# Nanobody substitutions against a Bacillus group-specific protein

The surface that the nanobody covers on this group-specific protein from Bacillus combines helices, strands and loops, with hydrophobic side chains lying alongside acidic ones. All structures and binding outcomes described here come from computation, not measurement.

Target sequence: MDKIVTTHVGLVNGKVHIFQMSLEEFLDKVVAADGCFREGLIRFNDILINPEHIVSVQQVSSVRTRRPSRMIE

Starting nanobody (VHH): QVQLVESGGGLVQAGGSLRLSCAASGFTYGIPLEAWYRQAPGKEREWVAAIIVRSGNTKYADSVKGRFTISRDNAKNTVYLQMNSLKPEDTAVYYCYVISRRHYWGQGTQVTVSA

Co-folded model of the target and the binder:
């Protein structure tokens, strides 16, 4: 039974990014050693995130279920 | 244990003011972000204001800019929402929101603005 964990990041402009990582993994990338957001842009693949624009961060967990393949007759 | 204690809600006439408080305790990890959200009956919860702890920078939803002010007292670990020029459409349950190693929500405090 596989557990799928995503982190939903809400920005001030209403945009929501969904990352395939835990909340802890996301915060490790955007929070500095002093416990505050890092300055500047943080790269996630082809997306740049300005931590100053974050207004929410929520972890969402779901259980992946295997679906039967459907064969075309 | 982590606690968020909200206060300051109530009934107020349009044009009036209220100040909401959210006292945070029990946090052992840093707090990079604190915010206020609100939810009116039958509507989705919406973001209202946020403050970034390091910079002190504040952000506001367009619907409240110029009327609401978020601030933080670092010594008391308390965030405030000063709400001025209140309108009936500001009627909602207001929630304190904190990010640390995970997200935390307060229980909510009712704000009712009568015409």

Numbering runs sequentially along each chain and follows no antibody scheme. Target residues are always labelled as such; all others belong to the binder. Each step modifies the current lead and is compared with it. The first lead is the starting nanobody, which has no reliably modelled position on the target.

## Step 1: P32K/S100Y

P32K/S100Y, in CDR1 and CDR3, is expected to hurt binding. Both side chains grow, and the first gains a positive charge. Neither design docks convincingly, so contacts cannot explain the difference, and the starting nanobody remains the lead.

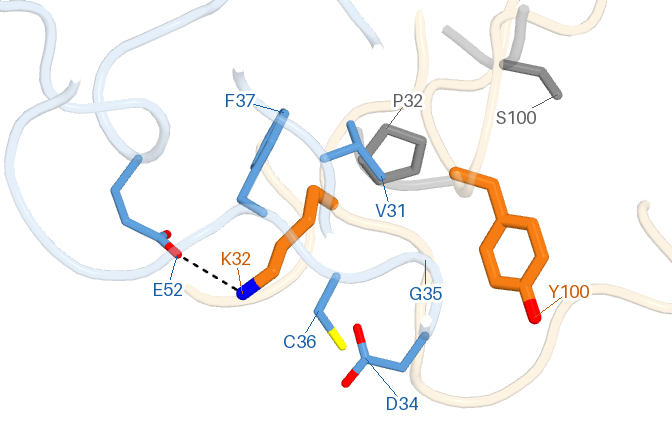
P32K/S100Y near target V31, D34 to F37 and E52, with old side chains in gray, new ones in orange and target residues in blue. Only one of the repeated predictions is pictured each time, with dashes for its possible hydrogen bonds; some don't hold up in repeat predictions, and the text doesn't count them.

## Step 2: H103S

With H103S in CDR3, predicted affinity is essentially unchanged. The small serine forms a hydrogen bond to the backbone of target V57, but the lead offers no dependable pose for comparison. The substitution is not retained.

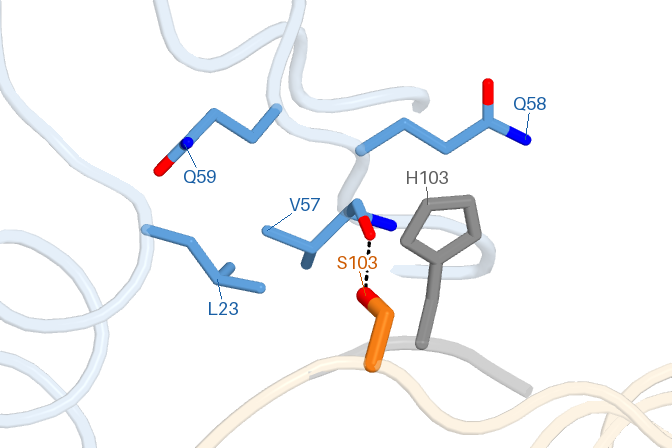
H103S with target L23, V57, Q58 and Q59.

## Step 3: V53H/R54E

Predicted affinity decreases with the CDR2 pair V53H/R54E. Reversing the charge at position 54 could be unfavorable near an acidic surface, but neither design has a settled pose, and V53H may contribute. The lead is unchanged.

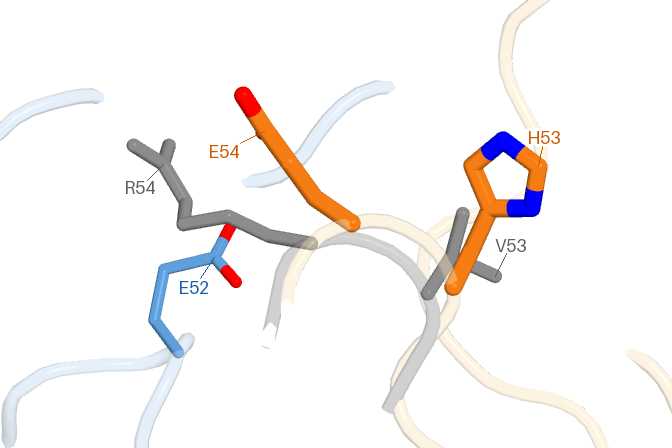
V53H/R54E near target E52, with the old binder laid onto the new pose.

## Step 4: G30H

G30H, in CDR1, is expected to help. The nanobody now adopts a defined pose, in which H30 makes a backbone-to-backbone hydrogen bond with target D34 and rests against target D34, G35 and C36. Histidine probably steadies this arrangement by supplying a packing surface and restricting a backbone that glycine leaves flexible. This variant becomes the current lead.

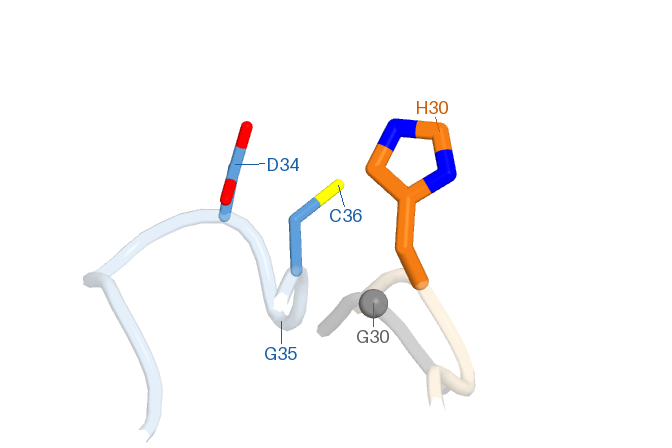
G30H beside target D34, G35 and C36, with the old binder laid onto the new pose.

## Step 5: I99W

The CDR3 substitution I99W sharply decreases predicted affinity. In the lead, I99 makes hydrophobic contact with target L27 and F37, whereas the variant cannot be placed reliably. Tryptophan is also hydrophobic, so its bulk is the likelier problem. I99 stays.

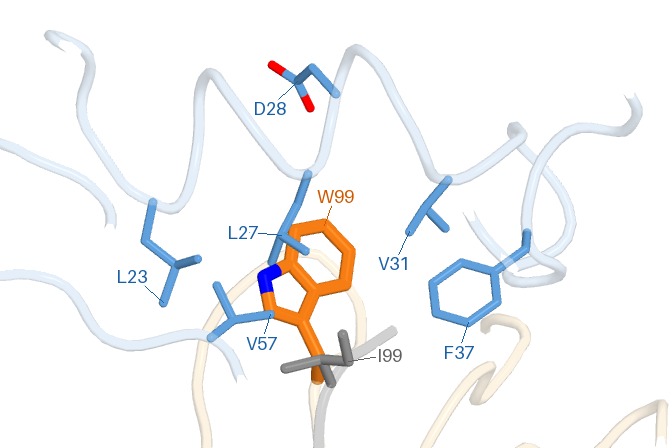
I99W among target L23, L27, D28, V31, F37 and V57, with the variant laid onto the earlier pose.

## Step 6: H30R/Y97K

H30R/Y97K is expected to hurt considerably. The defined pose is lost, and with it the fit of H30 against target D34 to C36 and the light contact of Y97, in CDR3, with target L23 and V57. Lysine may suit those nonpolar neighbors poorly, or arginine may fail to replace the histidine ring. Neither is kept.

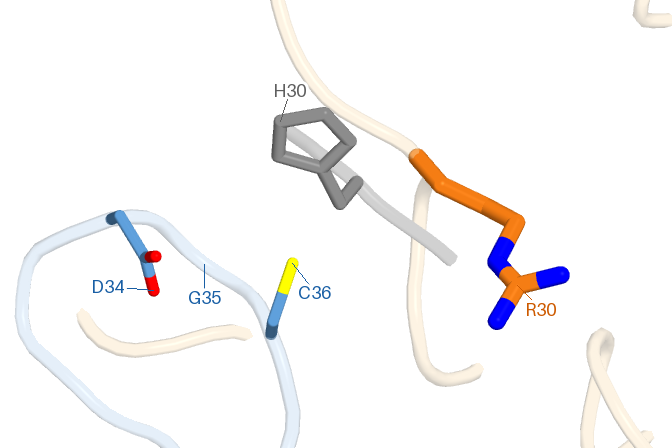
H30R with target D34, G35 and C36.

## Step 7: Y97L/H103M

A large decrease in predicted affinity follows Y97L/H103M in CDR3. In the lead, Y97 grazes target L23 and V57 while H103 lies against target L23; the variant has no dependable pose. Both replacements are nonpolar, which suggests that hydrophobicity cannot stand in for ring shape at one or both positions. The pair is discarded.

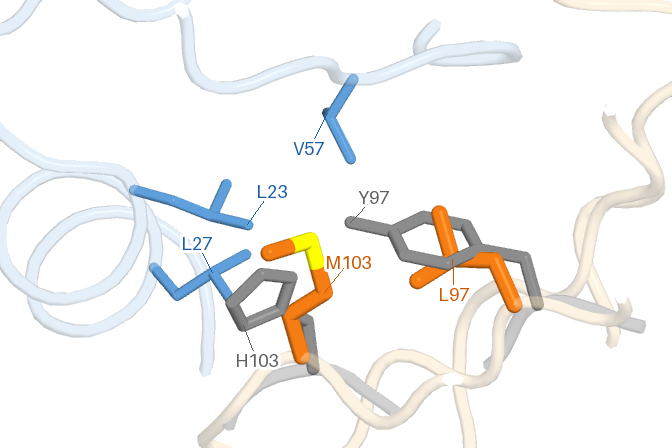
Y97L/H103M with target L23, L27 and V57.

## Step 8: L33A/R54I

Predicted affinity decreases steeply with L33A/R54I. L33, in CDR1, sits against target F37, I54 and V55, while R54 forms a salt bridge with target E39 and touches target E52. Alanine shortens the hydrophobic side chain and isoleucine removes the charge, so either could explain why docking becomes uncertain. The lead stands.

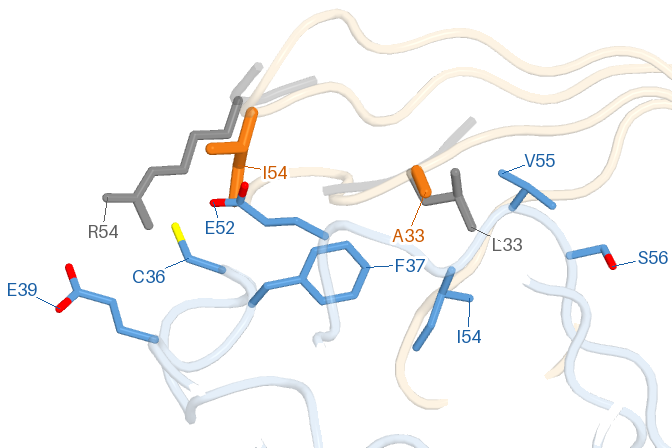
L33A/R54I with target C36, F37, E39, E52 and I54 to S56.

## Step 9: I31G

I31G, in CDR1, is expected to hurt binding badly. I31 only brushes target G35, too little to explain why the variant loses its pose. Glycine may instead loosen the loop that presents H30 and L33. Isoleucine is retained.

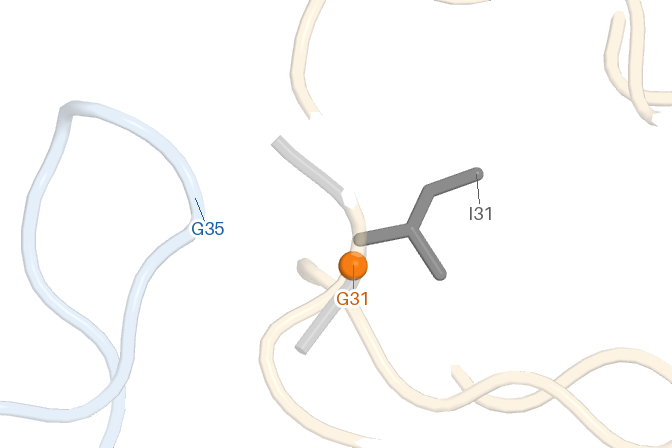
I31G beside target G35.

## Step 10: H30S

H30S brings a large decrease in predicted affinity. Serine could in principle keep the backbone hydrogen bond to target D34, but it offers little surface to target D34, G35 and C36, and no reliable pose emerges. The result points to a role for the histidine side chain, which stays.

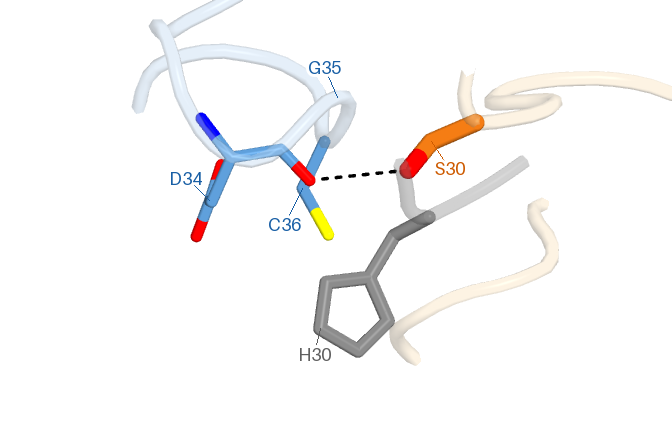
H30S with target D34, G35 and C36.

## Step 11: H30G/R54K

H30G/R54K is expected to hurt. G30 keeps the backbone hydrogen bond with target D34 but gives up the packing against target D34 to C36. K54 reproduces arginine's salt bridge with target E39 and its contact with target E52, making the missing ring the likelier cause. The contacts do not explain why this variant holds a pose when H30S does not. The lead is unchanged.

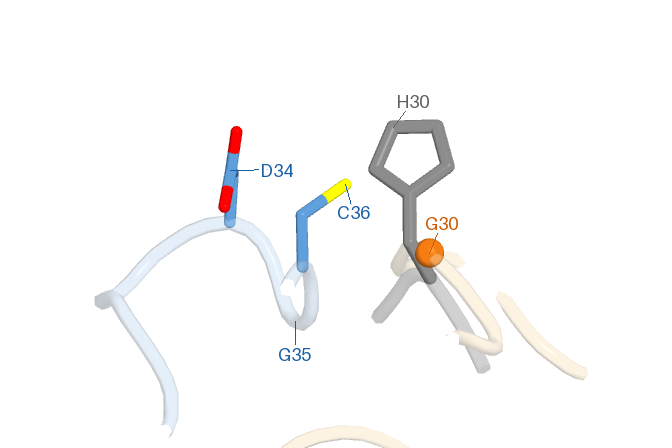
H30G with target D34, G35 and C36.

## Step 12: R101E

Predicted affinity decreases greatly with R101E in CDR3. R101 lies against target A33 and hydrogen-bonds to its backbone, whereas the variant finds no settled position. Glutamate cannot donate such a bond and may be repelled by nearby target D34. R101 is kept.

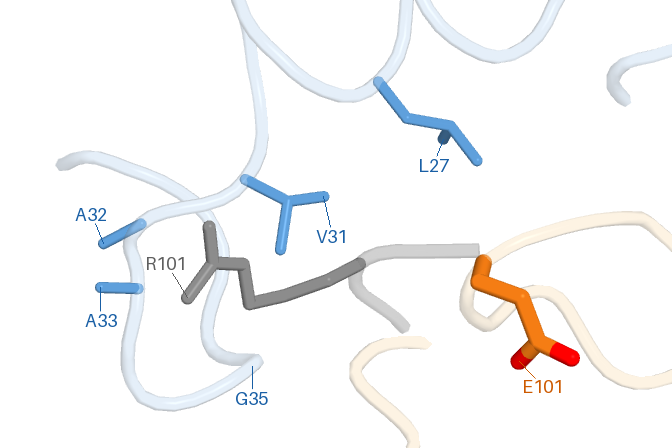
R101E with target L27, V31, A32, A33 and G35.

## Step 13: P32S/R54K

P32S/R54K is expected to help substantially. P32 packs against target G35, C36 and F37; S32 keeps the contacts with target C36 and F37 and forms a hydrogen bond to the backbone of target G35. K54 still touches target E52 but lacks the salt bridge to target E39.

Serine can donate hydrogen bonds where proline cannot, making it a plausible source of the gain, although it is not tested alone. Both substitutions enter the current lead.

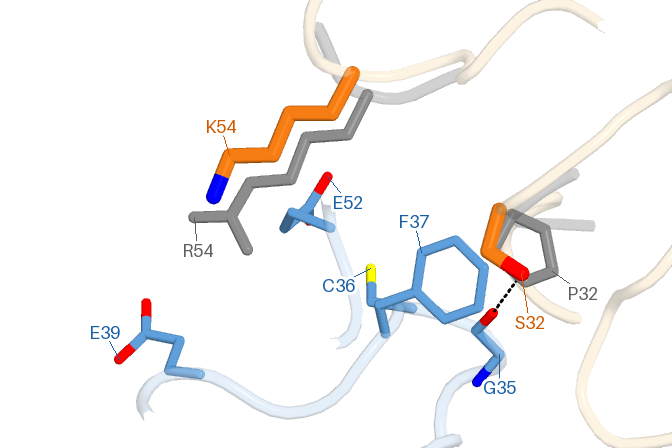
P32S/R54K with target G35, C36, F37, E39 and E52.

## Step 14: H30K/S32L

The CDR1 pair H30K/S32L strongly decreases predicted affinity. H30 and S32 together hold target D34 to F37 through packing and hydrogen bonds to its backbone, and the variant no longer docks clearly. Lysine lacks the ring, while leucine lacks the hydroxyl and may crowd the loop. Neither is carried forward.

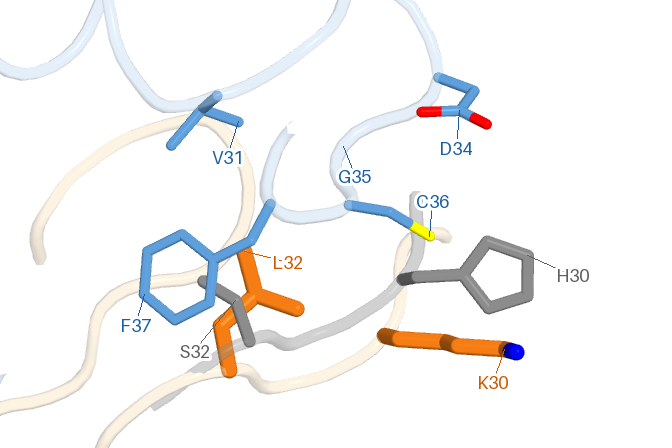
H30K/S32L with target V31 and D34 to F37.

## Step 15: S32M/R101F

S32M/R101F is expected to hurt severely. The lead's pose, with S32 bonded to the backbone of target G35 and R101 resting on target A33, is not recovered. Like lysine and leucine before it, methionine may be too large for position 32, but each of them comes with a second substitution. The lead stands.

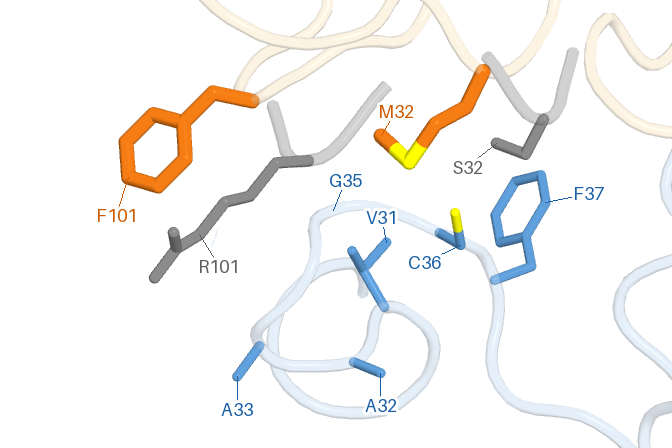
S32M/R101F with target V31 to A33 and G35 to F37.

## Step 16: L33V/S100T

With L33V/S100T, predicted affinity decreases markedly. L33 contacts target F37 and V55, and S100 lightly touches target V31 and G35; the variant has no trustworthy pose. Both changes are conservative, yet valine shortens the reach of position 33, and both introduce branching next to the backbone that may distort the loops. The pair is dropped.

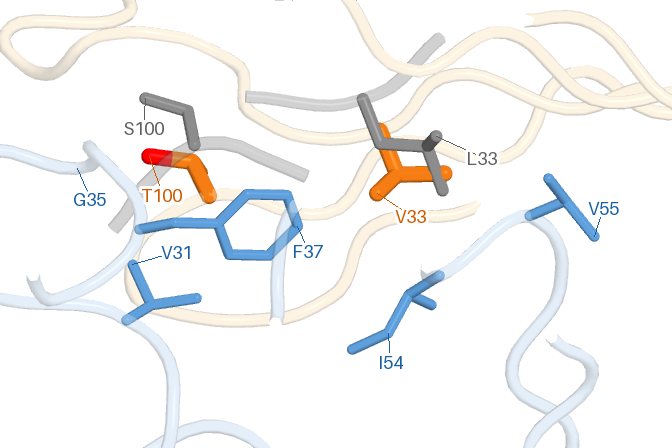
L33V/S100T with target V31, G35, F37, I54 and V55.

## Step 17: I99V/R101L

I99V/R101L, in CDR3, is expected to hurt a great deal. In the lead, I99 meets target L27 and R101 meets target A33, but the variant's placement is uncertain. Valine may fall short of its partner, and leucine lacks arginine's length and charge. Their effects cannot be separated, and neither is kept.

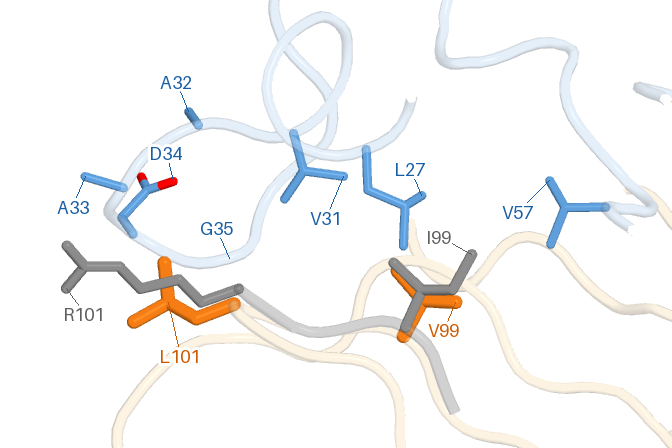
I99V/R101L near target L27, V31 to G35 and V57, with the variant laid onto the earlier pose.

## Step 18: T28K/N57V

Predicted affinity increases with T28K/N57V. Position 28, in CDR1, makes no persistent target contact before or after. In CDR2, N57 likewise has none, while the new valine just reaches target V12.

Elsewhere, K54 exchanges its packing against target E52 for a salt bridge, and K59 gains a hydrogen bond to the backbone of target V12. The benefit may therefore come from a small adjustment of CDR2, though neither substitution is isolated. This variant becomes the current lead.

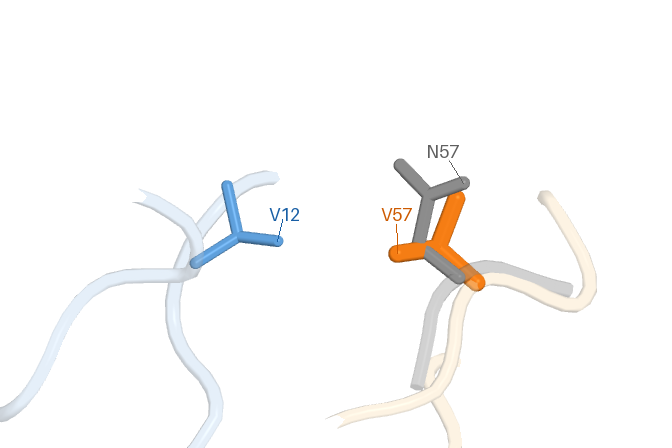
N57V beside target V12.

## Step 19: L33I/H103Y

L33I/H103Y is expected to hurt heavily. L33 fits against target F37 and V55, and H103 against target L23 and L27, while the variant lacks a reliable pose. Isoleucine matches leucine in size but branches differently, and tyrosine is longer than histidine, so a shape mismatch at either site is plausible. The lead is retained.

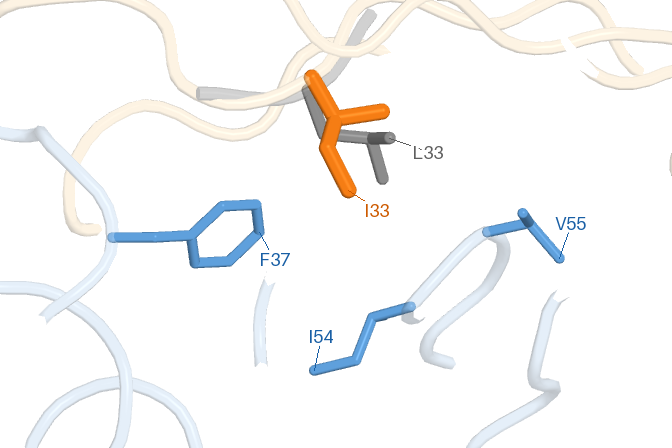
L33I with target F37, I54 and V55.

## The resulting design

The best design overall is T28K/G30H/P32S/R54K/N57V, from step 18. It has a confidently modelled interface and a far higher predicted affinity than the starting nanobody.

Final sequence: QVQLVESGGGLVQAGGSLRLSCAASGFKYHISLEAWYRQAPGKEREWVAAIIVKSGVTKYADSVKGRFTISRDNAKNTVYLQMNSLKPEDTAVYYCYVISRRHYWGQGTQVTVSA

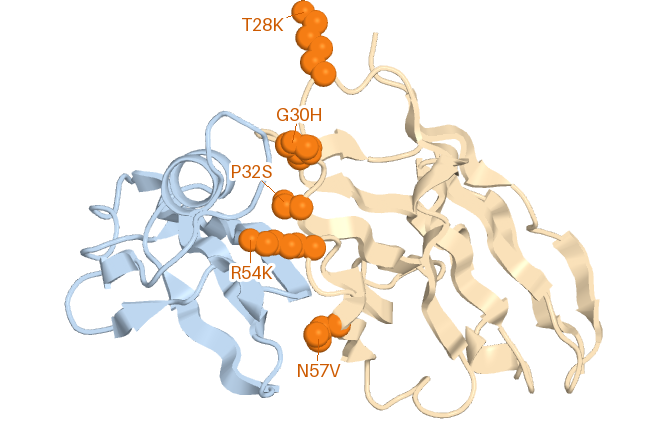
The whole final complex, with the target in pale blue, the binder in pale orange and side chains that differ from the start as orange spheres.

## What this target wants from a binder

The predictions favor a CDR1 that follows the target loop from D34 to F37. Histidine is the preferred residue among those tried at position 30, combining packing with a backbone hydrogen bond, and Y29 also contacts target D34. Position 32 appears to suit a small hydrogen-bond donor such as serine, with isoleucine retained at 31.

On the hydrophobic surface, the models favor a close match in shape. L33 and I52 cover target F37 and V55, I99 meets target L27, H103 meets target L23 and L27, and Y97 meets target V57. Framework Y37 and W47 hydrogen-bond to the backbone of target V57 and V55, respectively, and A50 adds packing against target V55. Y29, Y37, W47, A50 and I52 are never varied, so their preferences remain unknown.

At the edges, the predictions favor a positive charge at position 54, where the final lysine forms salt bridges with target E39 and E52. They also favor keeping R101 against target A33, while K59 engages target V12.

The clearest changes to avoid, each tested alone, are tryptophan at 99, glycine at 31, serine at 30 and glutamate at 101. Paired substitutions also argue, less directly, against large side chains at 32, loss of the positive charge at 54 and even conservative replacement of L33.